Tuning a nanobody against a DUF6176 family protein

The target, a DUF6176 family protein from Lactobacillaceae: MLELEGFPIFSNKIEKAKDWMAFLKTNQKAVNRTLINENMVSEQIFSLTINNTFYLCWYSQQTKPSQPVQQSTDPVDIKHVQFWNECVDNSKPTLKFKLENSFTPT

The starting nanobody: QVQLVESGGGLVQPGGSLRLSCVDSRSSFDYYFKNWYRQAPGKERELVAALITGGYTDYADSVKGRFTISRDNAKNTVYLQMRDLKPEDTAVYYCNLRKYMSSEPAPWGQGTQVTVSS

Modelled complex:
Amino acid sequence: MLELEGFPIFSNKIEKAKDWMAFLKTNQKAVNRTLINENMVSEQIFSLTINNTFYLCWYSQQTKPSQPVQQSTDPVDIKHVQFWNECVDNSKPTLKFKLENSFTPT
Amino acid sequence: QVQLVESGGGLVQPGGSLRLSCVDSRSSFDYYFKNWYRQAPGKERELVAALITGGYTDYADSVKGRFTISRDNAKNTVYLQMRDLKPEDTAVYYCNLRKYMSSEPAPWGQGTQVTVSS
């Protein structure tokens, strides 16, 4: 299952969101282990700005339905969740995408 | 319809204590990350305390050691225990509860005023 969703970032947390992305890059091995535990094949994170709102957009592929809540004690996962909670502004609408077509040449 | 109700604010002298409460009637309460924000006049709203999955907490540097976030899942209530209050803590305090990686709206309540003055 392919998903794409953009989460708006608080205007005063854009630099923190950049630190968050650098943190994930530095900890790639731990991130990849977490993705396996969450039934993820792949996950890409994009950014864009529309009308002065900065978004982080997750493009992901899952093998099964995702777990409802992450219960990890891994310090990398805990820090990742802390970044999300600090940066994401759920008072603004997310960018939602409907998958219309998917084509894969062999 | 989601309704957040903050309470427990008031006027207090420097060094005093207050306990703020926030009731959220949504059935997913146990799964939400619990946050307290504050907004002073002319300033942006800032996160002061968070309680996330696994019971991990995080605090703004300006309130560490003075503020404690907690919850009572049976009462769908989040608390902020504030001690050693300072004039700089004067603000409207808001709770905000949200699920990790969810597009579910996380509404702001009306807030509760905390005023610290001699």
């Amino acid at each position: 299952m392919l998903e794409l969703e953009g989460f708006p970032i608080f205007s005063n947390k854009i630099e923190k969101a950049k630190d968050w992305m650098a943190f994930l890059k530095t900890n790639q091995k731990a991130v990849n282990r977490t993705l396996i535990n969450e039934n993820m094949v792949s996950e890409q994170i994009f950014s864009l700005t529309i009308n002065n709102t900065f978004y982080l957009c997750w493009y992901s592929q899952q093998t099964k339905p995702s777990q409802p809540v992450q219960q990890s004690t891994d310090p990398v996962d805990i820090k990742h969740v802390q970044f999300w909670n600090e940066c994401v502004d759920n008072s603004k609408p997310t960018l939602k995408f409907k998958l219309e077509n998917s084509f894969t040449p062999t | 319809q989601v309704q957040l109700v903050e309470s427990g604010g008031g006027l207090v002298q420097p060094g005093g204590s207050l306990r703020l409460s926030c009731v959220d009637s949504r059935s997913s309460f146990d799964y939400y990350f619990k946050n307290w924000y504050r907004q002073a006049p002319g300033k942006e709203r800032e996160l002061v305390a968070a309680l996330i999955t696994g019971g991990y907490t995080d605090y703004a540097d300006s309130v560490k050691g003075r503020f404690t976030i907690s919850r009572d899942n049976a009462k769908n209530t989040v608390y902020l225990q504030m001690r050693d209050l300072k004039p700089e803590d004067t603000a409207v305090y808001y709770c905000n509860l949200r699920k990790y990686m969810s597009s579910e709206p996380a509404p702001w309540g009306q807030g509760t005023q905390v005023t610290v003055s001699s």

The site centers on a helical stretch of the target bearing H80, V81, W84 and N85, followed by a loop containing V88 and N90. The binder's three variable loops, CDR1 to CDR3, meet the helix, and CDR3 also reaches the target loop and strand residues F7 and W58. Numbering is sequential along each chain, without an antibody scheme.

All structures and outcomes here are computed predictions, untested by experiment. Each step makes two swaps in the best binder so far, called the reference.

Does the binder do better or worse with S102W and A106N in CDR3? Far worse, by prediction. Both original residues hydrogen-bond to target N90 through their backbones. The variant cannot be placed reliably, so crowding by the larger side chains is only a guess.

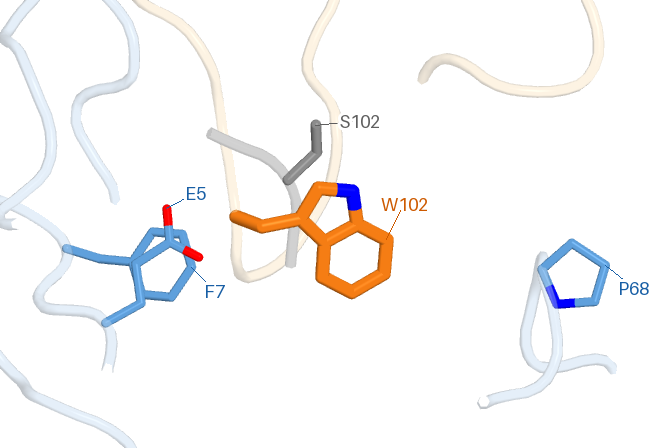
S102W is overlaid on the earlier pose near target E5, F7 and P68, with the old side chain gray, the new orange and the target blue. In every panel, a dashed line is a polar contact in that particular model; a bond that most other predictions lack is treated as absent in the text.

If we swap in Y100I and S103Y in CDR3, does the hold change? Yes, the predicted hold weakens greatly. Binder Y100 hydrogen-bonds to target H80 and rests against V81 and W84, while binder S103 bonds to target K96. No dependable pose emerges, but isoleucine could supply neither tyrosine's ring nor its hydroxyl.

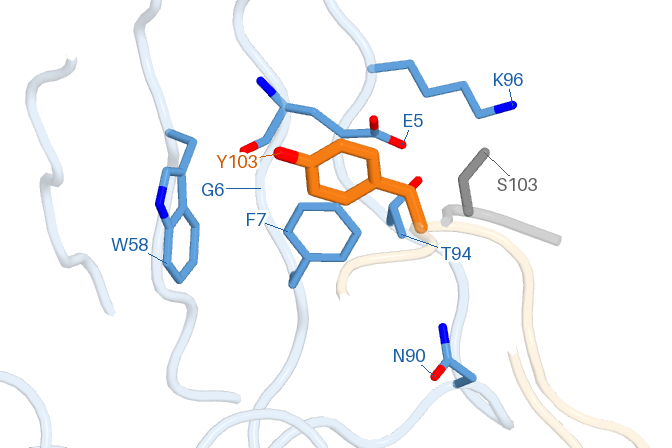
S103Y is overlaid on the earlier pose near target E5, T94 and K96.

Do Y100L and S103T improve, impair or maintain binding? They likely impair it severely, again leaving the pose uncertain. Threonine is a mild change from serine, so suspicion falls on losing the tyrosine, though neither swap is tested alone.

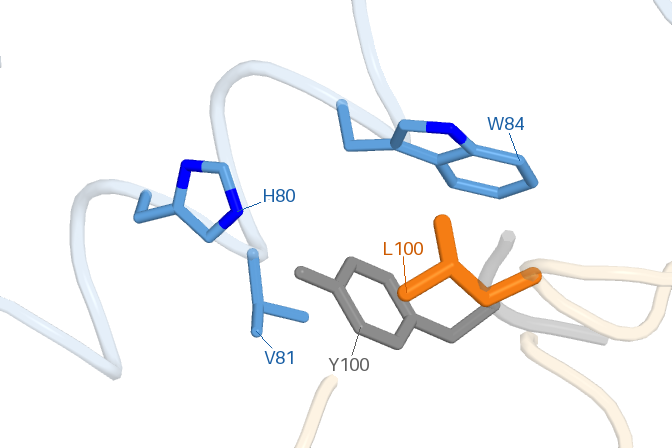
Y100L is overlaid on the earlier pose beside target H80, V81 and W84.

Is binding better or worse with N35G in CDR1 and T53H in CDR2? Predicted binding drops steeply. Glycine cannot make binder N35's side-chain hydrogen bond to target N85, and histidine may fit poorly where threonine meets target V69 and Q70. Without a trustworthy pose, either explanation remains open.

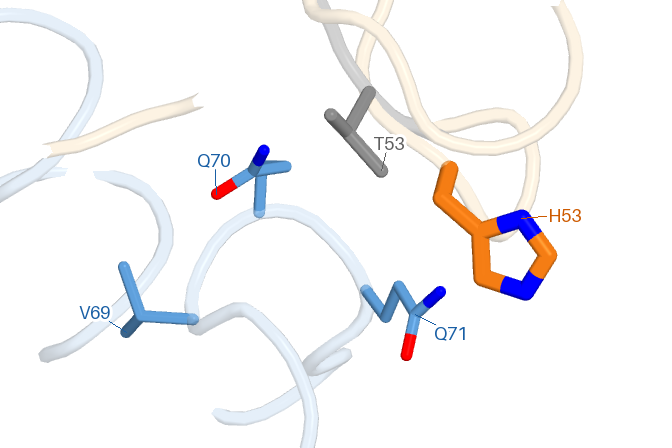
T53H is shown with target V69, Q70 and Q71.

Do S103N and P105L in CDR3 alter the grip? Yes, the modelled grip is much weaker, with no settled placement. Binder P105 only grazes target N90, but its rigid ring may shape the loop. Disturbing binder S103's contacts with target T94 and K96 could also matter.

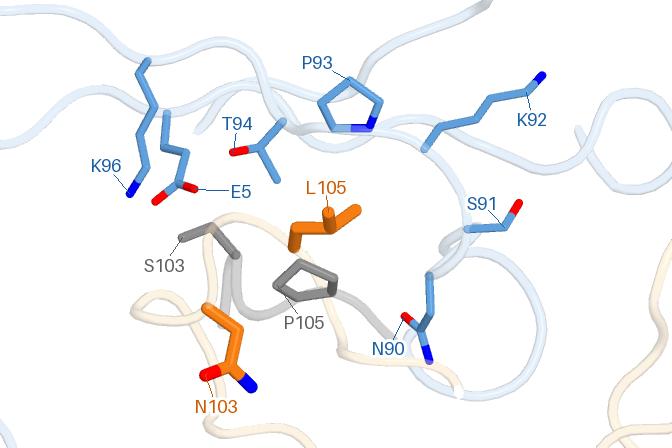
S103N and P105L appear near target N90, P93, T94 and K96.

What should we expect from R98W and M101G in CDR3? They likely impair binding. Tryptophan still lies against target W84 and N90 but loses arginine's hydrogen bond to the target V88 backbone. Glycine gives up nearly all of methionine's packing against target F7, W58 and W84. Both losses plausibly contribute.

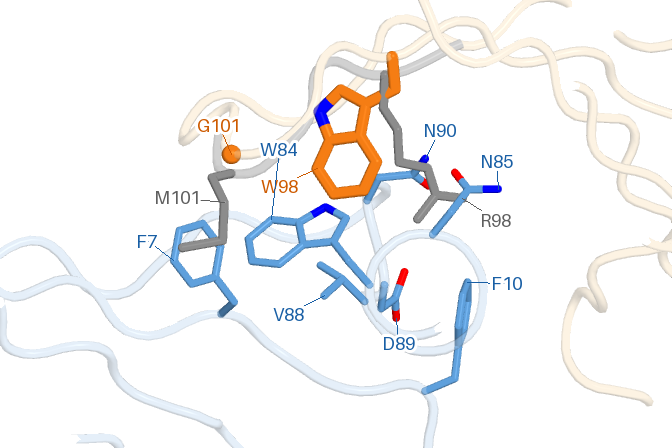
R98W and M101G are shown with target F7, W84, V88 and N90.

Does the variant with R98K and M101K bind better or worse? Better: predicted binding improves, and it replaces the starting design as the reference. Binder K98 hydrogen-bonds to the backbones of target N85 and V88, where arginine bonded only to V88. Binder K101 keeps contact with target W58 and W84 and adds a salt bridge to target E43. Lysine seems to suit this spot, offering a carbon chain to the rings and a positive tip to the acid.

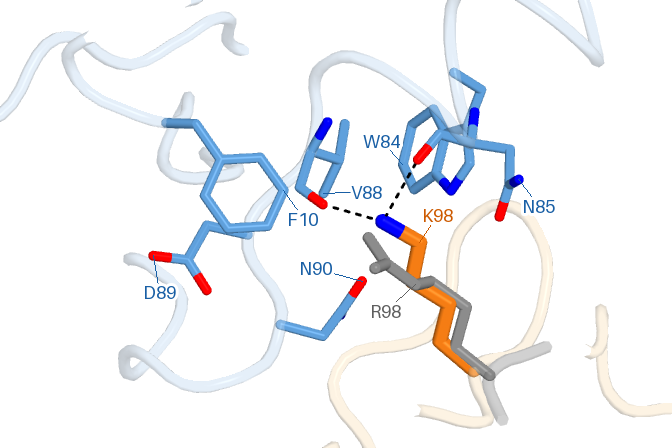
R98K is shown with target W84, N85, V88 and N90.

With T53I in CDR2 and K98P in CDR3, does the binder hold on differently? Yes, it is predicted to lose much of its hold. Isoleucine spreads onto target I78 and V81, but proline cannot donate lysine's hydrogen bonds to the target backbone. That loss, or a distorted CDR3, may outweigh the added packing.

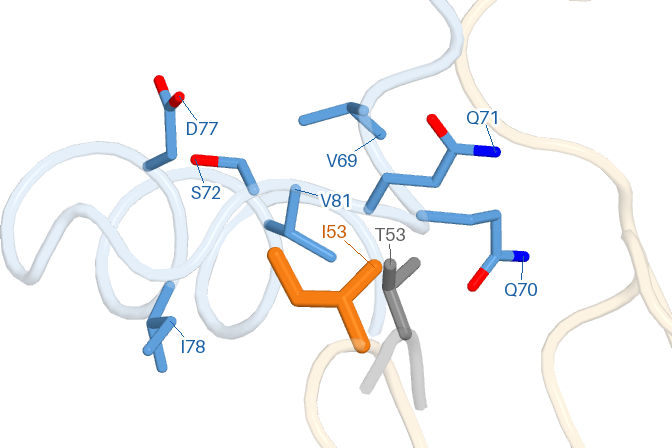
T53I appears among target V69, Q70, D77, I78 and V81.

Would I52R and Y56L in CDR2 help, harm or preserve binding? They likely harm it greatly. Leucine keeps tyrosine's contact with target I78. Arginine bonds to that residue's backbone but gives up isoleucine's packing against target V81, Q82 and N85, suggesting this helix face prefers a compact nonpolar partner.

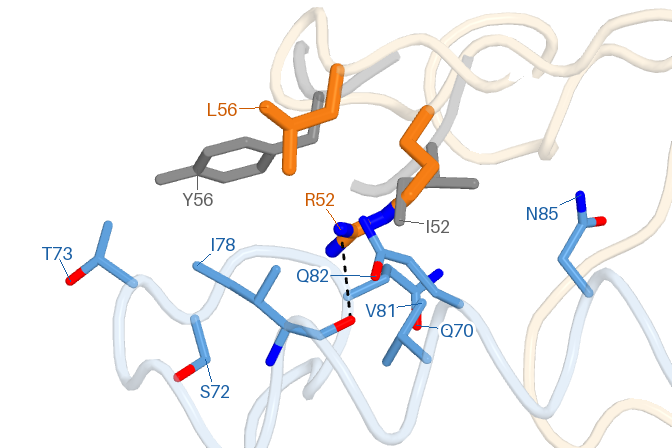
I52R and Y56L are shown with target I78, V81, Q82 and N85.

Is the binder better or worse with K98G and K101R in CDR3? Worse: computed binding drops. Arginine preserves the salt bridge to target E43 and the packing on W58 and W84. The likelier culprit is glycine, which loses the bonds to target N85 and V88.

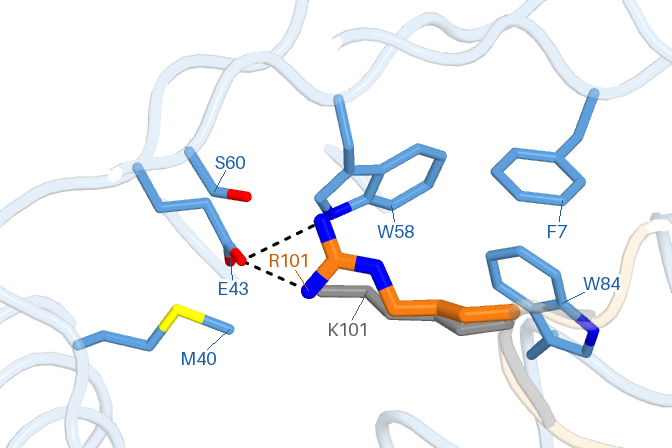
K101R appears beside target E43, W58 and W84.

Do T53Q in CDR2 and E104S in CDR3 change the hold? Not really: the prediction is about the same, and the reference stays. Glutamine adds hydrogen bonds to the target backbone at V69, Q70 and S72, while binder position 104 only brushes target N90 either way. Some CDR3 contacts with target N90 and T94 disappear, perhaps cancelling the gains.

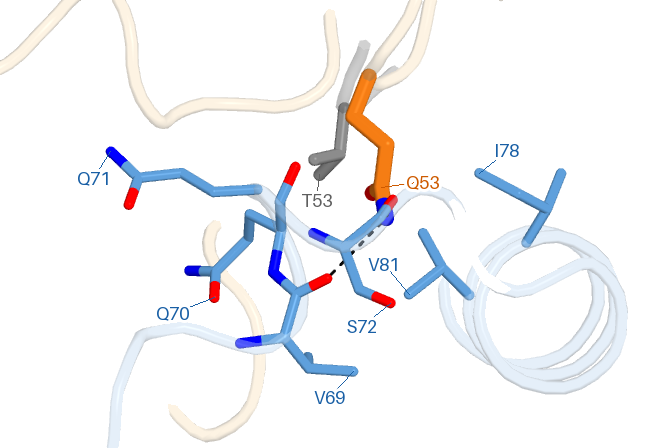
T53Q is shown with target V69, Q70 and S72.

How would T53D in CDR2 and K101W in CDR3 affect binding? They likely impair it badly, and no reliable pose is found. Tryptophan cannot form lysine's salt bridge with target E43, and aspartate brings a charge where threonine rests against target Q70 and Q71. Either could be costly.

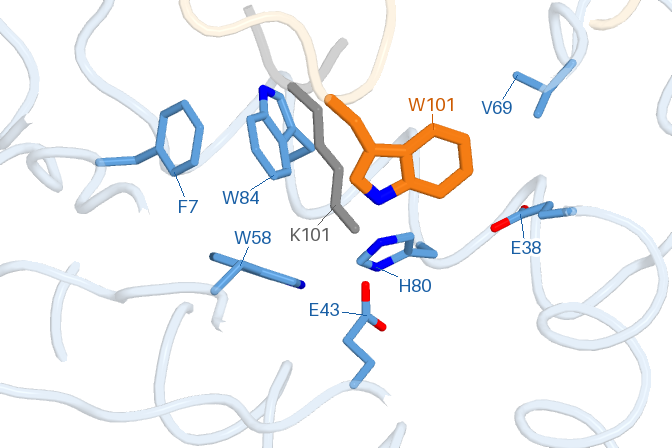
K101W appears among target F7, E43, W58 and W84.

Does the variant carrying S102E and A106S in CDR3 bind more or less tightly than the reference? More tightly, by prediction, and it becomes the new reference. Binder E102 loses serine's backbone bond to target N90 and only skims the surface, while binder S106 retains alanine's backbone bond. Binder N96 and L97 gain hydrogen bonds to target N90, and binder K101 reaches target F7. The benefit may therefore come from the loop resettling.

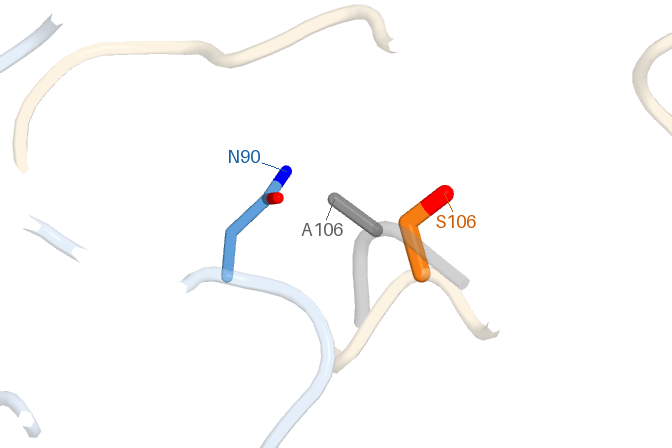
A106S is shown beside target N90.

If we swap in K98S and S106A in CDR3, does the grip change? Yes, the modelled grip weakens. Binder position 106 keeps its backbone bond to target N90. Binder S98 bonds to target N85 but no longer to V88, suggesting serine is too short to stand in for lysine.

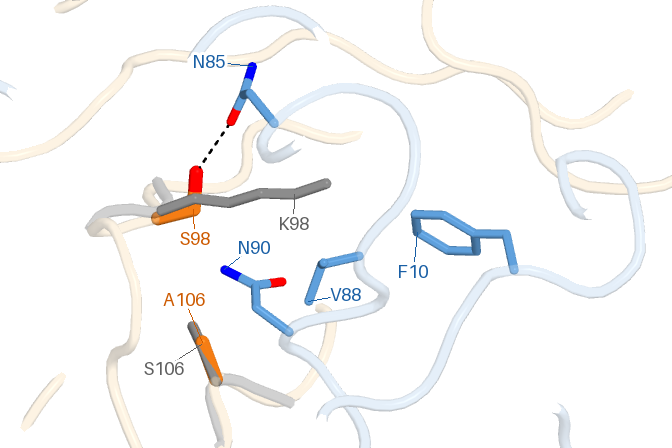
K98S and S106A appear with target N85, V88 and N90.

Do F29S and Y31L in CDR1 improve, impair or maintain binding? They likely improve it, and both are carried forward. Tyrosine hardly met target Q70 and Q71, whereas leucine nestles against both and P68, with its backbone hydrogen-bonding to Q70. This closer fit may explain the gain. Binder position 29 has no lasting target contact either way, though it could act indirectly.

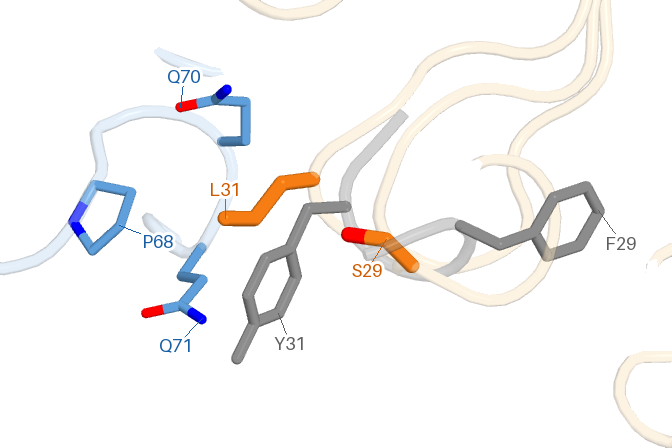
Y31L and F29S are shown with target P68, Q70 and Q71.

Is binding better or worse with K98R and S103V in CDR3? Predicted binding is far worse. Arginine keeps the bond to target V88's backbone but loses the one to N85. Valine trades serine's hydrogen bond with target E5 for contacts with T94 and K96. Binder L97 also loses its bond to target N90, and binder K101 its packing on target W84, hinting at a shifted loop.

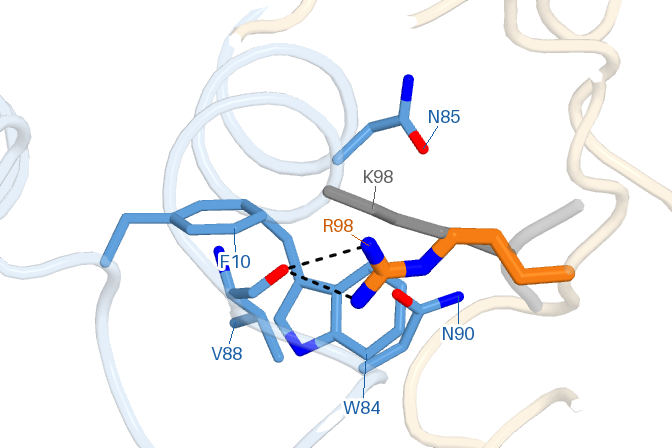
K98R appears beside target W84, N85, V88 and N90.

The best design carries F29S, Y31L, R98K, M101K, S102E and A106S, and is predicted to bind far better than the start: QVQLVESGGGLVQPGGSLRLSCVDSRSSSDLYFKNWYRQAPGKERELVAALITGGYTDYADSVKGRFTISRDNAKNTVYLQMRDLKPEDTAVYYCNLKKYKESEPSPWGQGTQVTVSS

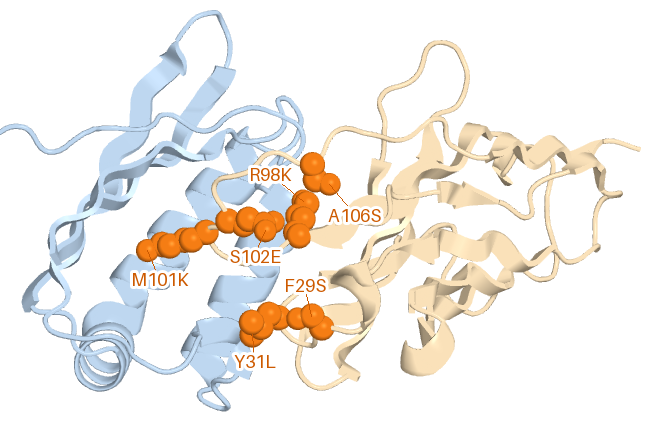
The final complex shows the target in pale blue and the binder in pale orange, with changed side chains as orange spheres.

Because swaps come in pairs, lessons about single positions are inferences. The predictions favor lysine at binder 98 to reach the backbones of target N85 and V88, and a long, positive side chain at binder 101 to cross target W58 and W84 and pair with E43. They also favor keeping binder Y100 against target H80, and hydrogen bonds from binder 96, 97 and 106 to target N90. Outside CDR3, they favor nonpolar packing from binder L31 on target P68, Q70 and Q71 and from binder I52 on target Q82, with binder N35 bonding to target N85.

The predictions argue against replacing binder K98, putting glycine or tryptophan at 101, or putting arginine at 52. Every variant that replaces binder S103 fares much worse, and extra contacts at binder 53 bring no predicted gain in the pairs tried.